# Side-chain swaps in a nanobody against a Rab-GAP TBC domain

A single cysteine lies in the site studied here, on a helix that also carries a phenylalanine and an arginine. The site belongs to a Rab-GAP TBC domain-containing protein from Percomorphaceae, and the binder was a nanobody of 121 residues. All structures were models, and computation, not measurement, decided whether a swap strengthened binding, weakened it or left it unchanged.

Target sequence: MKVQWKSVSEEQEMRNSLLRGYRNLIERDVNRTDRNNTFFSGNDNPGLTLLHDVLMTYCMYNFDLGYVQGMSDLLAPLLFVTQNEVESFWCLTGFMDLVHLNFEESQEAMKKQLLQLSLLLRALDPELCDFLDSQDSGSLCFCFRWLLIWFKREFSFEDILTLWEVLWTRLPCENFHLLVACSILESQRGELIGRSVV

Starting nanobody: QVQLQESGGGLVQAGGSLRLSCAASGTPLKHESVGWYRQAPGKEREFVAAIWWFGIPKYADSVKGRFTISRDNAKNTVYLQMNSLKPEDTAVYYCAVSLDIDLRPGNFDYWGQGTQVTVSS

This is the structural model for those sequences.
Amino acid sequence: MKVQWKSVSEEQEMRNSLLRGYRNLIERDVNRTDRNNTFFSGNDNPGLTLLHDVLMTYCMYNFDLGYVQGMSDLLAPLLFVTQNEVESFWCLTGFMDLVHLNFEESQEAMKKQLLQLSLLLRALDPELCDFLDSQDSGSLCFCFRWLLIWFKREFSFEDILTLWEVLWTRLPCENFHLLVACSILESQRGELIGRSVV
Amino acid sequence: QVQLQESGGGLVQAGGSLRLSCAASGTPLKHESVGWYRQAPGKEREFVAAIWWFGIPKYADSVKGRFTISRDNAKNTVYLQMNSLKPEDTAVYYCAVSLDIDLRPGNFDYWGQGTQVTVSS
């Protein structure tokens, strides 16, 4: 009896601690997400409240994954388009079915994608890769956010929704987002070579 | 409320080692990018090392090969192991945390109070 009660109490305290951590992450991400868009700007904005509530709901729905920073960036455009808490939740759930491995604690999926990107870029543009290696940037860590949140911060809301529709189809291939990343790197080639990469 | 507490500073002879700790409350550090900065008297605060929330470290050129950043998720603590210390490493060392996925150094939301490291010749 005493041993069972203490064990249950310890589990409840660990879950409460995790929930407090996730709530803190969600609140901070919400407060910095797309604040330049009128749907999410200002104090007491209903858009921010919806963003918060949907993220909290998803966190509880998939508590094993919980909340990892960046998930608000996936939700914000979906919430903007649907203007509906329930629809945006299920859209986020469907999106997360495609990208949840990016947010796994082990980070093996992200590391694999960065390696795949570096190998693809070396096949396409070895000179750029040699330059990046010389700048201690050959791991392409500066591309991490592109792959984590599928370029959400790299495009306008209108353009990112269009790109995501293409990526959601998984056509022309499963890893098409890596080709998108290569295209961005090639478009910036001259600027990258002309200065240090951070 | 994210709170950071540095410890492990002190006086050490040149060539010696220290291990700094940054313990956090209010957020799991495994979800954060954590950095170490230092500031010597009369100088600007400079980047030392960071570990991104996905676990890849980055170091300033002046400390590469001598300093190692690591994370203990069970203790919610980030460490800076400082080996082969030099008098020019003398500074107040600050821990800082970023809650954003942006990997740019220097964009940190929370800072600790600092811990003094003094390296004597």

Residues are numbered sequentially along each chain, not by an antibody scheme.

## 1. D102Y/D109E

The first candidate replaced two aspartates in the binder's CDR3, one with tyrosine and one with the longer glutamate. The starting design had no reliable placement on the target, so neither had known partners. In the D102Y/D109E variant, the predicted bond with the target was weaker than in the starting design, which was retained. The placement stayed uncertain, and neither swap could be singled out as the cause.

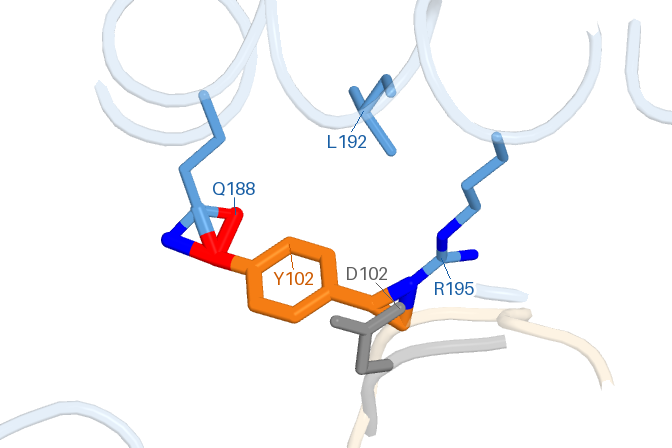
D102Y near target Q188, L192 and R195, with the old binder laid onto the new pose, the old side chain gray, the new one orange and target residues blue. Dashes in these pictures mark polar contacts in a single prediction; the description keeps to bonds found in a majority of the models.

## 2. D100H

This swap exchanged another CDR3 aspartate, also without defined contacts, for histidine. Predicted binding with D100H worsened, and the swap was dropped. The model remained too uncertain to explain why, although the loss of a negative charge may have mattered at a site with several arginines.

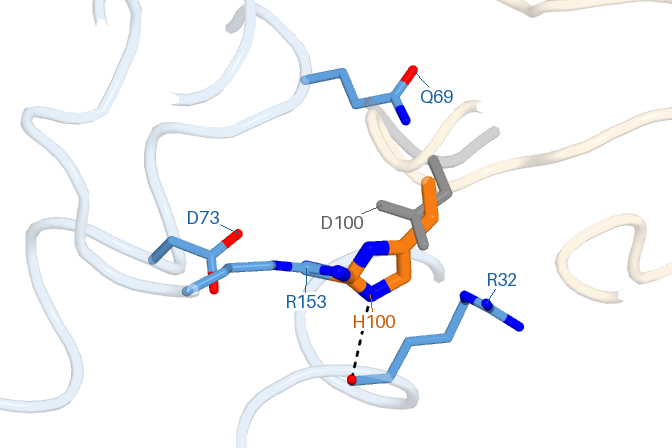
D100H with target R32, Q69, D73 and R153.

## 3. H31Q

In CDR1, binder H31, which had no assignable partner, became glutamine, an uncharged hydrogen-bonding residue. The computed effect was about neutral for binding. No dependable pose emerged, and the starting design remained the best so far.

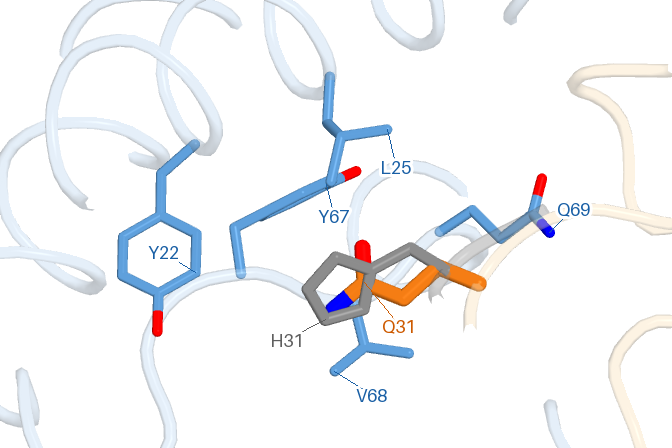
H31Q with target Y22, L25, Y67, V68 and Q69.

## 4. G26D/F54W

This candidate put aspartate in place of a CDR1 glycine and enlarged a CDR2 phenylalanine to tryptophan. Neither original residue had established contacts. Predicted target affinity was similar to that of the best design so far. The added charge and larger ring together left the placement unresolved, and neither was kept.

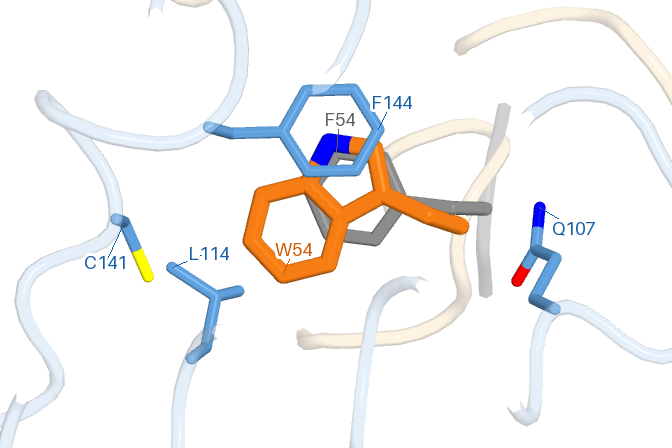
F54W with target Q107, L114, C141 and F144.

## 5. G26S

Binder G26, still without a known partner, was next changed alone to serine, which adds a small hydroxyl side chain and restricts the backbone. With G26S in place, the nanobody was expected to bind about as well as before. Its position on the target remained doubtful, and glycine stayed.

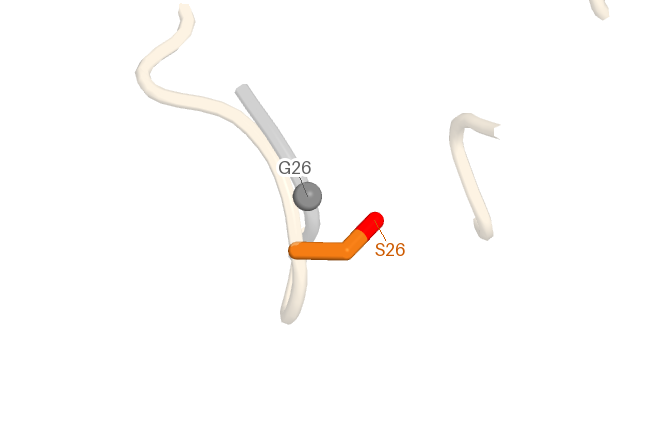
G26S, with the old binder laid onto the new pose and no target residue close enough to be drawn.

## 6. F54Y

Tyrosine added a hydroxyl to the ring of binder F54, whose contacts were still undefined. The prediction marked F54Y as probably a neutral change, and it was not adopted. Like tryptophan, it failed to settle the pose, so these candidates revealed little about the surroundings of this position.

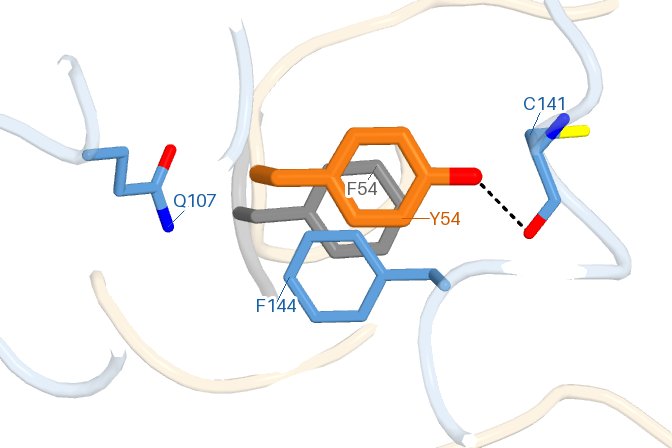
F54Y with target Q107, C141 and F144.

## 7. H31R

Binder H31, with no reliable contacts, was replaced by the longer, positively charged arginine. The modelled bond with the target was stronger in this variant, which became the best design so far.

A credible pose now appeared. Binder R31 lay against target V68 and E105 and hydrogen-bonded to the backbone of target F103. Since glutamine had made little difference here, the gain probably reflected arginine's reach and its charge beside an acidic loop, although the model showed no salt bridge.

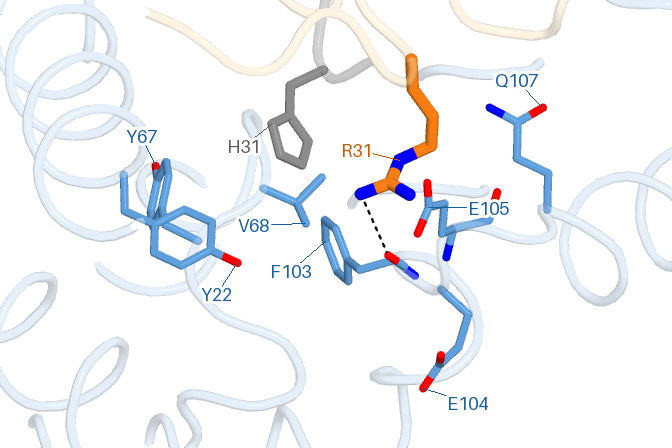
H31R with target V68, F103, E104, E105 and Q107 among the residues drawn.

## 8. F54P/L99F

This candidate changed binder F54 to proline and L99, in CDR3, to phenylalanine. F54 had touched target Q107, M110, K111, L114, C141 and F144, while L99 rested on target L25 and R28. Predicted binding improved, and both swaps were carried forward alongside H31R.

P54 covered a smaller patch of the target, comprising K111, L114 and F144, and F99 kept the leucine's partners. Binder W52 and W53 now reached target C141 and Q107 respectively, and binder E32 hydrogen-bonded to target Q69. Two like-charge pairings disappeared, binder D100 with target D29 and binder R104 with target R145, as did a salt bridge from binder D102 to target R153. The compact proline may have let the neighbouring tryptophans settle closer, but neither swap could be credited separately.

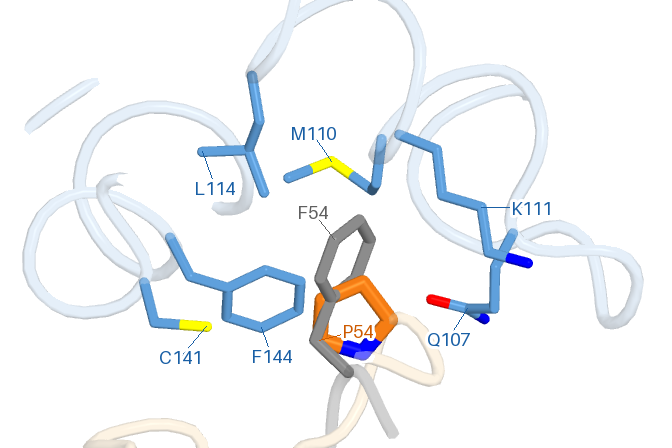
F54P with target Q107, M110, K111, L114, C141 and F144.

## 9. R31A/D109N

Two binder charges were removed together. R31, which lay against target V68 and E105, became alanine, and D109, which formed a salt bridge with target R32, became asparagine. The computed effect was strongly unfavorable for binding, and the pair was discarded.

The nanobody no longer had a dependable pose. Alanine lacks arginine's reach and asparagine cannot form a salt bridge, so either loss, or both, could have been responsible.

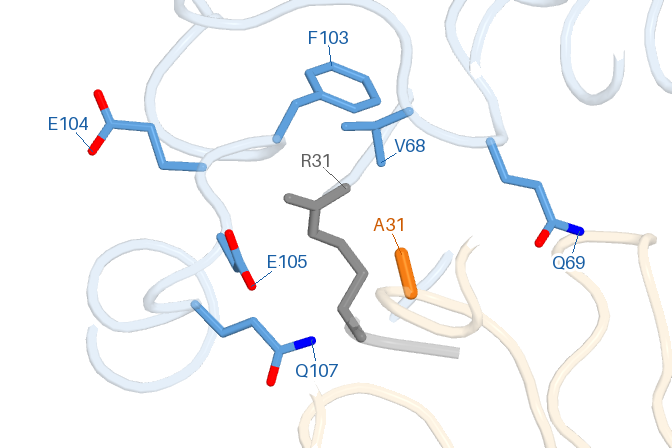
R31A with target V68, Q69, F103, E104, E105 and Q107.

## 10. F99Y

Binder F99, resting on target L25 and R28, gained a hydroxyl by conversion to tyrosine. Predicted affinity was lower than that of the best design so far, so phenylalanine stayed.

Y99 touched the same two residues. Elsewhere, binder D102 regained its salt bridge with target R153, but binder R104 again approached the like-charged target R145. The hydroxyl found no hydrogen-bond partner on the target and may have nudged CDR3 into a less suitable arrangement.

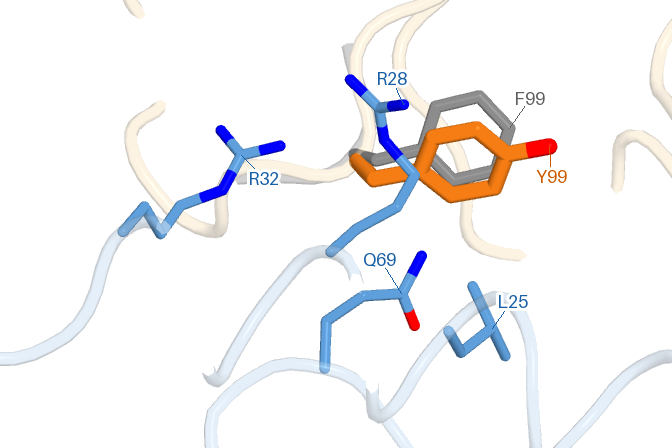
F99Y with target L25, R28, R32 and Q69.

## 11. P105S

Binder P105, a CDR3 proline that touched target V198, was exchanged for serine. With this swap, the nanobody was expected to bind much worse, and proline was retained.

S105 made no lasting contact with the target. Binder L103 reached target C141, and binder R104 met target F142 and hydrogen-bonded to the backbone of V198, while binder W53 lost target Q107. These shifts suggested that proline had been holding the loop in shape, and that new contacts did not compensate for its removal.

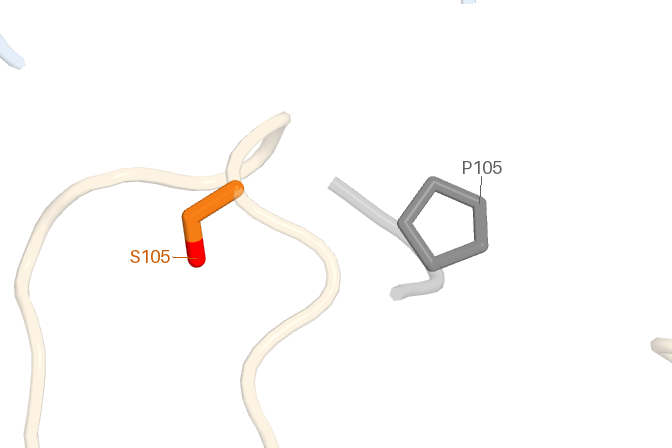
P105S, with the old binder laid onto the new pose and no target residue near enough to be shown.

## 12. L103N

Binder L103, which leaned on target F144 from CDR3, became asparagine, similar in size but polar. The prediction marked L103N as probably a far better binder, and it became the best design so far.

N103 gave up the nonpolar contact and hydrogen-bonded to the backbone of target C141. Binder R31 additionally reached target Q107, and binder F99 gained a backbone hydrogen bond to target R32, although binder W53 lost target Q107 and L148. A small amide can satisfy a backbone group as leucine cannot, and this directional bond plausibly helped to seat the whole loop.

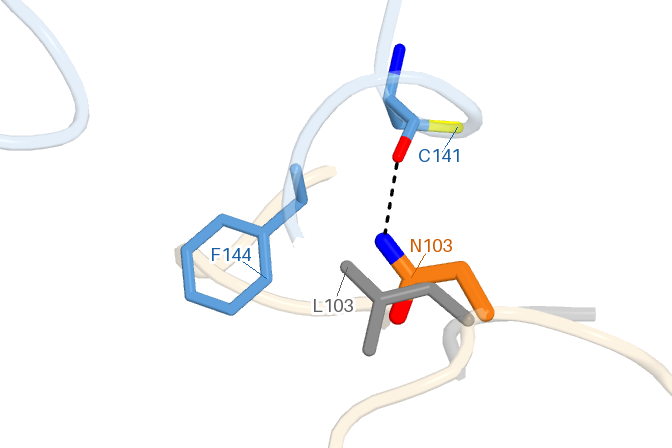
L103N with target C141 and F144.

## 13. F99N/N103Y

This candidate placed asparagine at binder position 99 and tyrosine at 103. F99 had rested on target L25 and R28, with backbone hydrogen bonds to target R32 and Q69, while N103 bonded to the backbone of target C141. The modelled bond with the target was far weaker, and neither swap was kept.

The pose shifted. N99 still touched target L25 and R28 and hydrogen-bonded to R32, whereas Y103 lay against target C141 and F142 without the backbone bond. Binder R31 lost target E105 and Q107, and the hydrogen bond to target Q69 passed from binder E32 to the backbone of R31. New salt bridges, from binder K30 to target E105 and binder E32 to target R28, evidently did not make up the difference. Either swap could have driven the rearrangement.

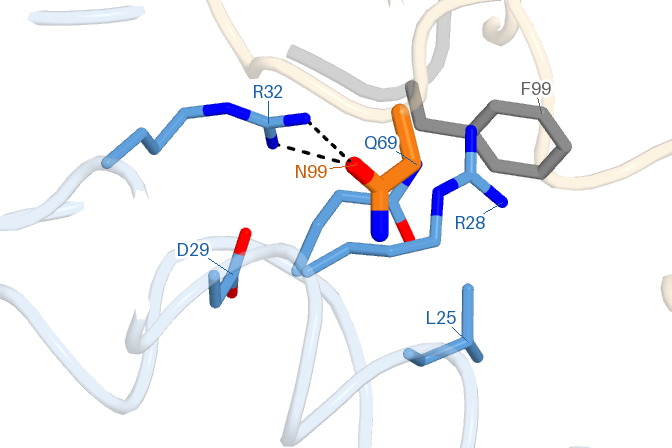
F99N with target L25, R28, D29, R32 and Q69.

## 14. R31S

Binder R31, now spanning target V68, E105 and Q107, was shortened to serine. Predicted binding worsened, and arginine was retained.

S31 hydrogen-bonded to the backbone of target E105 and touched Q107, which binder W53 also regained. The contact with target V68 was lost, however, suggesting that a short, neutral side chain could not substitute for a long, charged one.

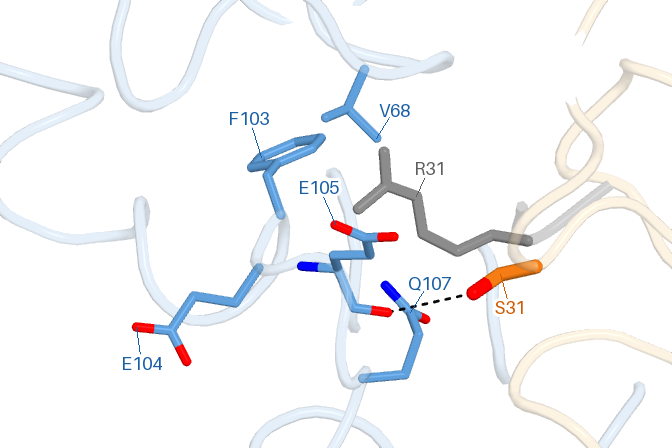
R31S with target V68, F103, E104, E105 and Q107.

## 15. R31H

The same arginine, with the same three partners, was returned to the original histidine. The computed effect was unfavorable for binding, and the reversion was not kept.

H31 touched target E105 and Q107 and bonded to the E105 backbone but, like serine, missed V68. Binder W53 regained target Q107, while binder F99 lost its backbone bond to target R32. Arginine's length and charge thus seemed useful even after the other loops had changed.

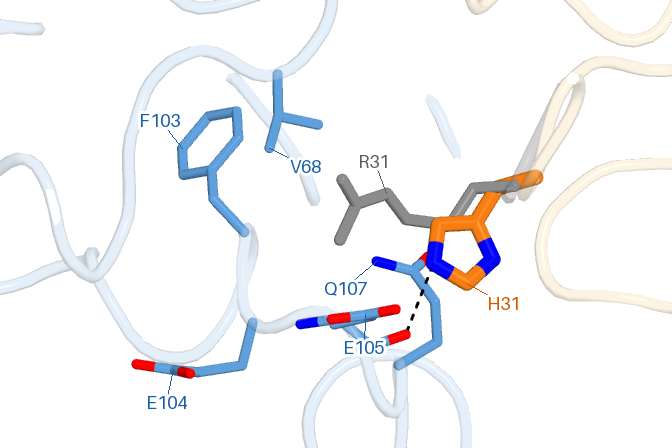
R31H with target V68, F103, E104, E105 and Q107.

## What the predictions favor at this site

The best design overall was candidate 12, carrying H31R/F54P/L99F/L103N. It had a confidently modelled interface and was predicted to bind far better than the starting nanobody.

Final sequence: QVQLQESGGGLVQAGGSLRLSCAASGTPLKRESVGWYRQAPGKEREFVAAIWWPGIPKYADSVKGRFTISRDNAKNTVYLQMNSLKPEDTAVYYCAVSFDIDNRPGNFDYWGQGTQVTVSS

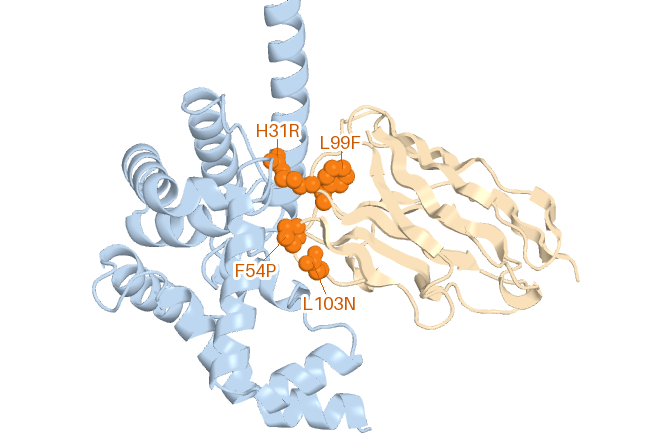
The final complex, with the target pale blue, the binder pale orange and side chains that differ from the start as orange spheres.

The predictions most clearly favored a long, positive side chain at binder position 31, across target V68, E105 and Q107, and a small amide at 103, bonded to the backbone of target C141. Proline at 54, against target K111, L114 and F144, and phenylalanine at 99, against target L25 and R28, were favored as a pair.

Unchanged residues carried the rest of the modelled interface. Binder W52, W53 and I56 supplied nonpolar surface around target C141 and F144, and binder I101 lay among target Q69, G70, L148 and I149. The target's arginines were met by acids, with binder D100 bridging to R32 and R153 and binder D102 to R145.

The predictions argued against shorter or neutral residues at binder position 31, a hydroxyl on the ring at 99, histidine at 100 and serine in place of the proline at 105. Additional contacts, even salt bridges, did not ensure better predicted binding when they came with rearranged loops.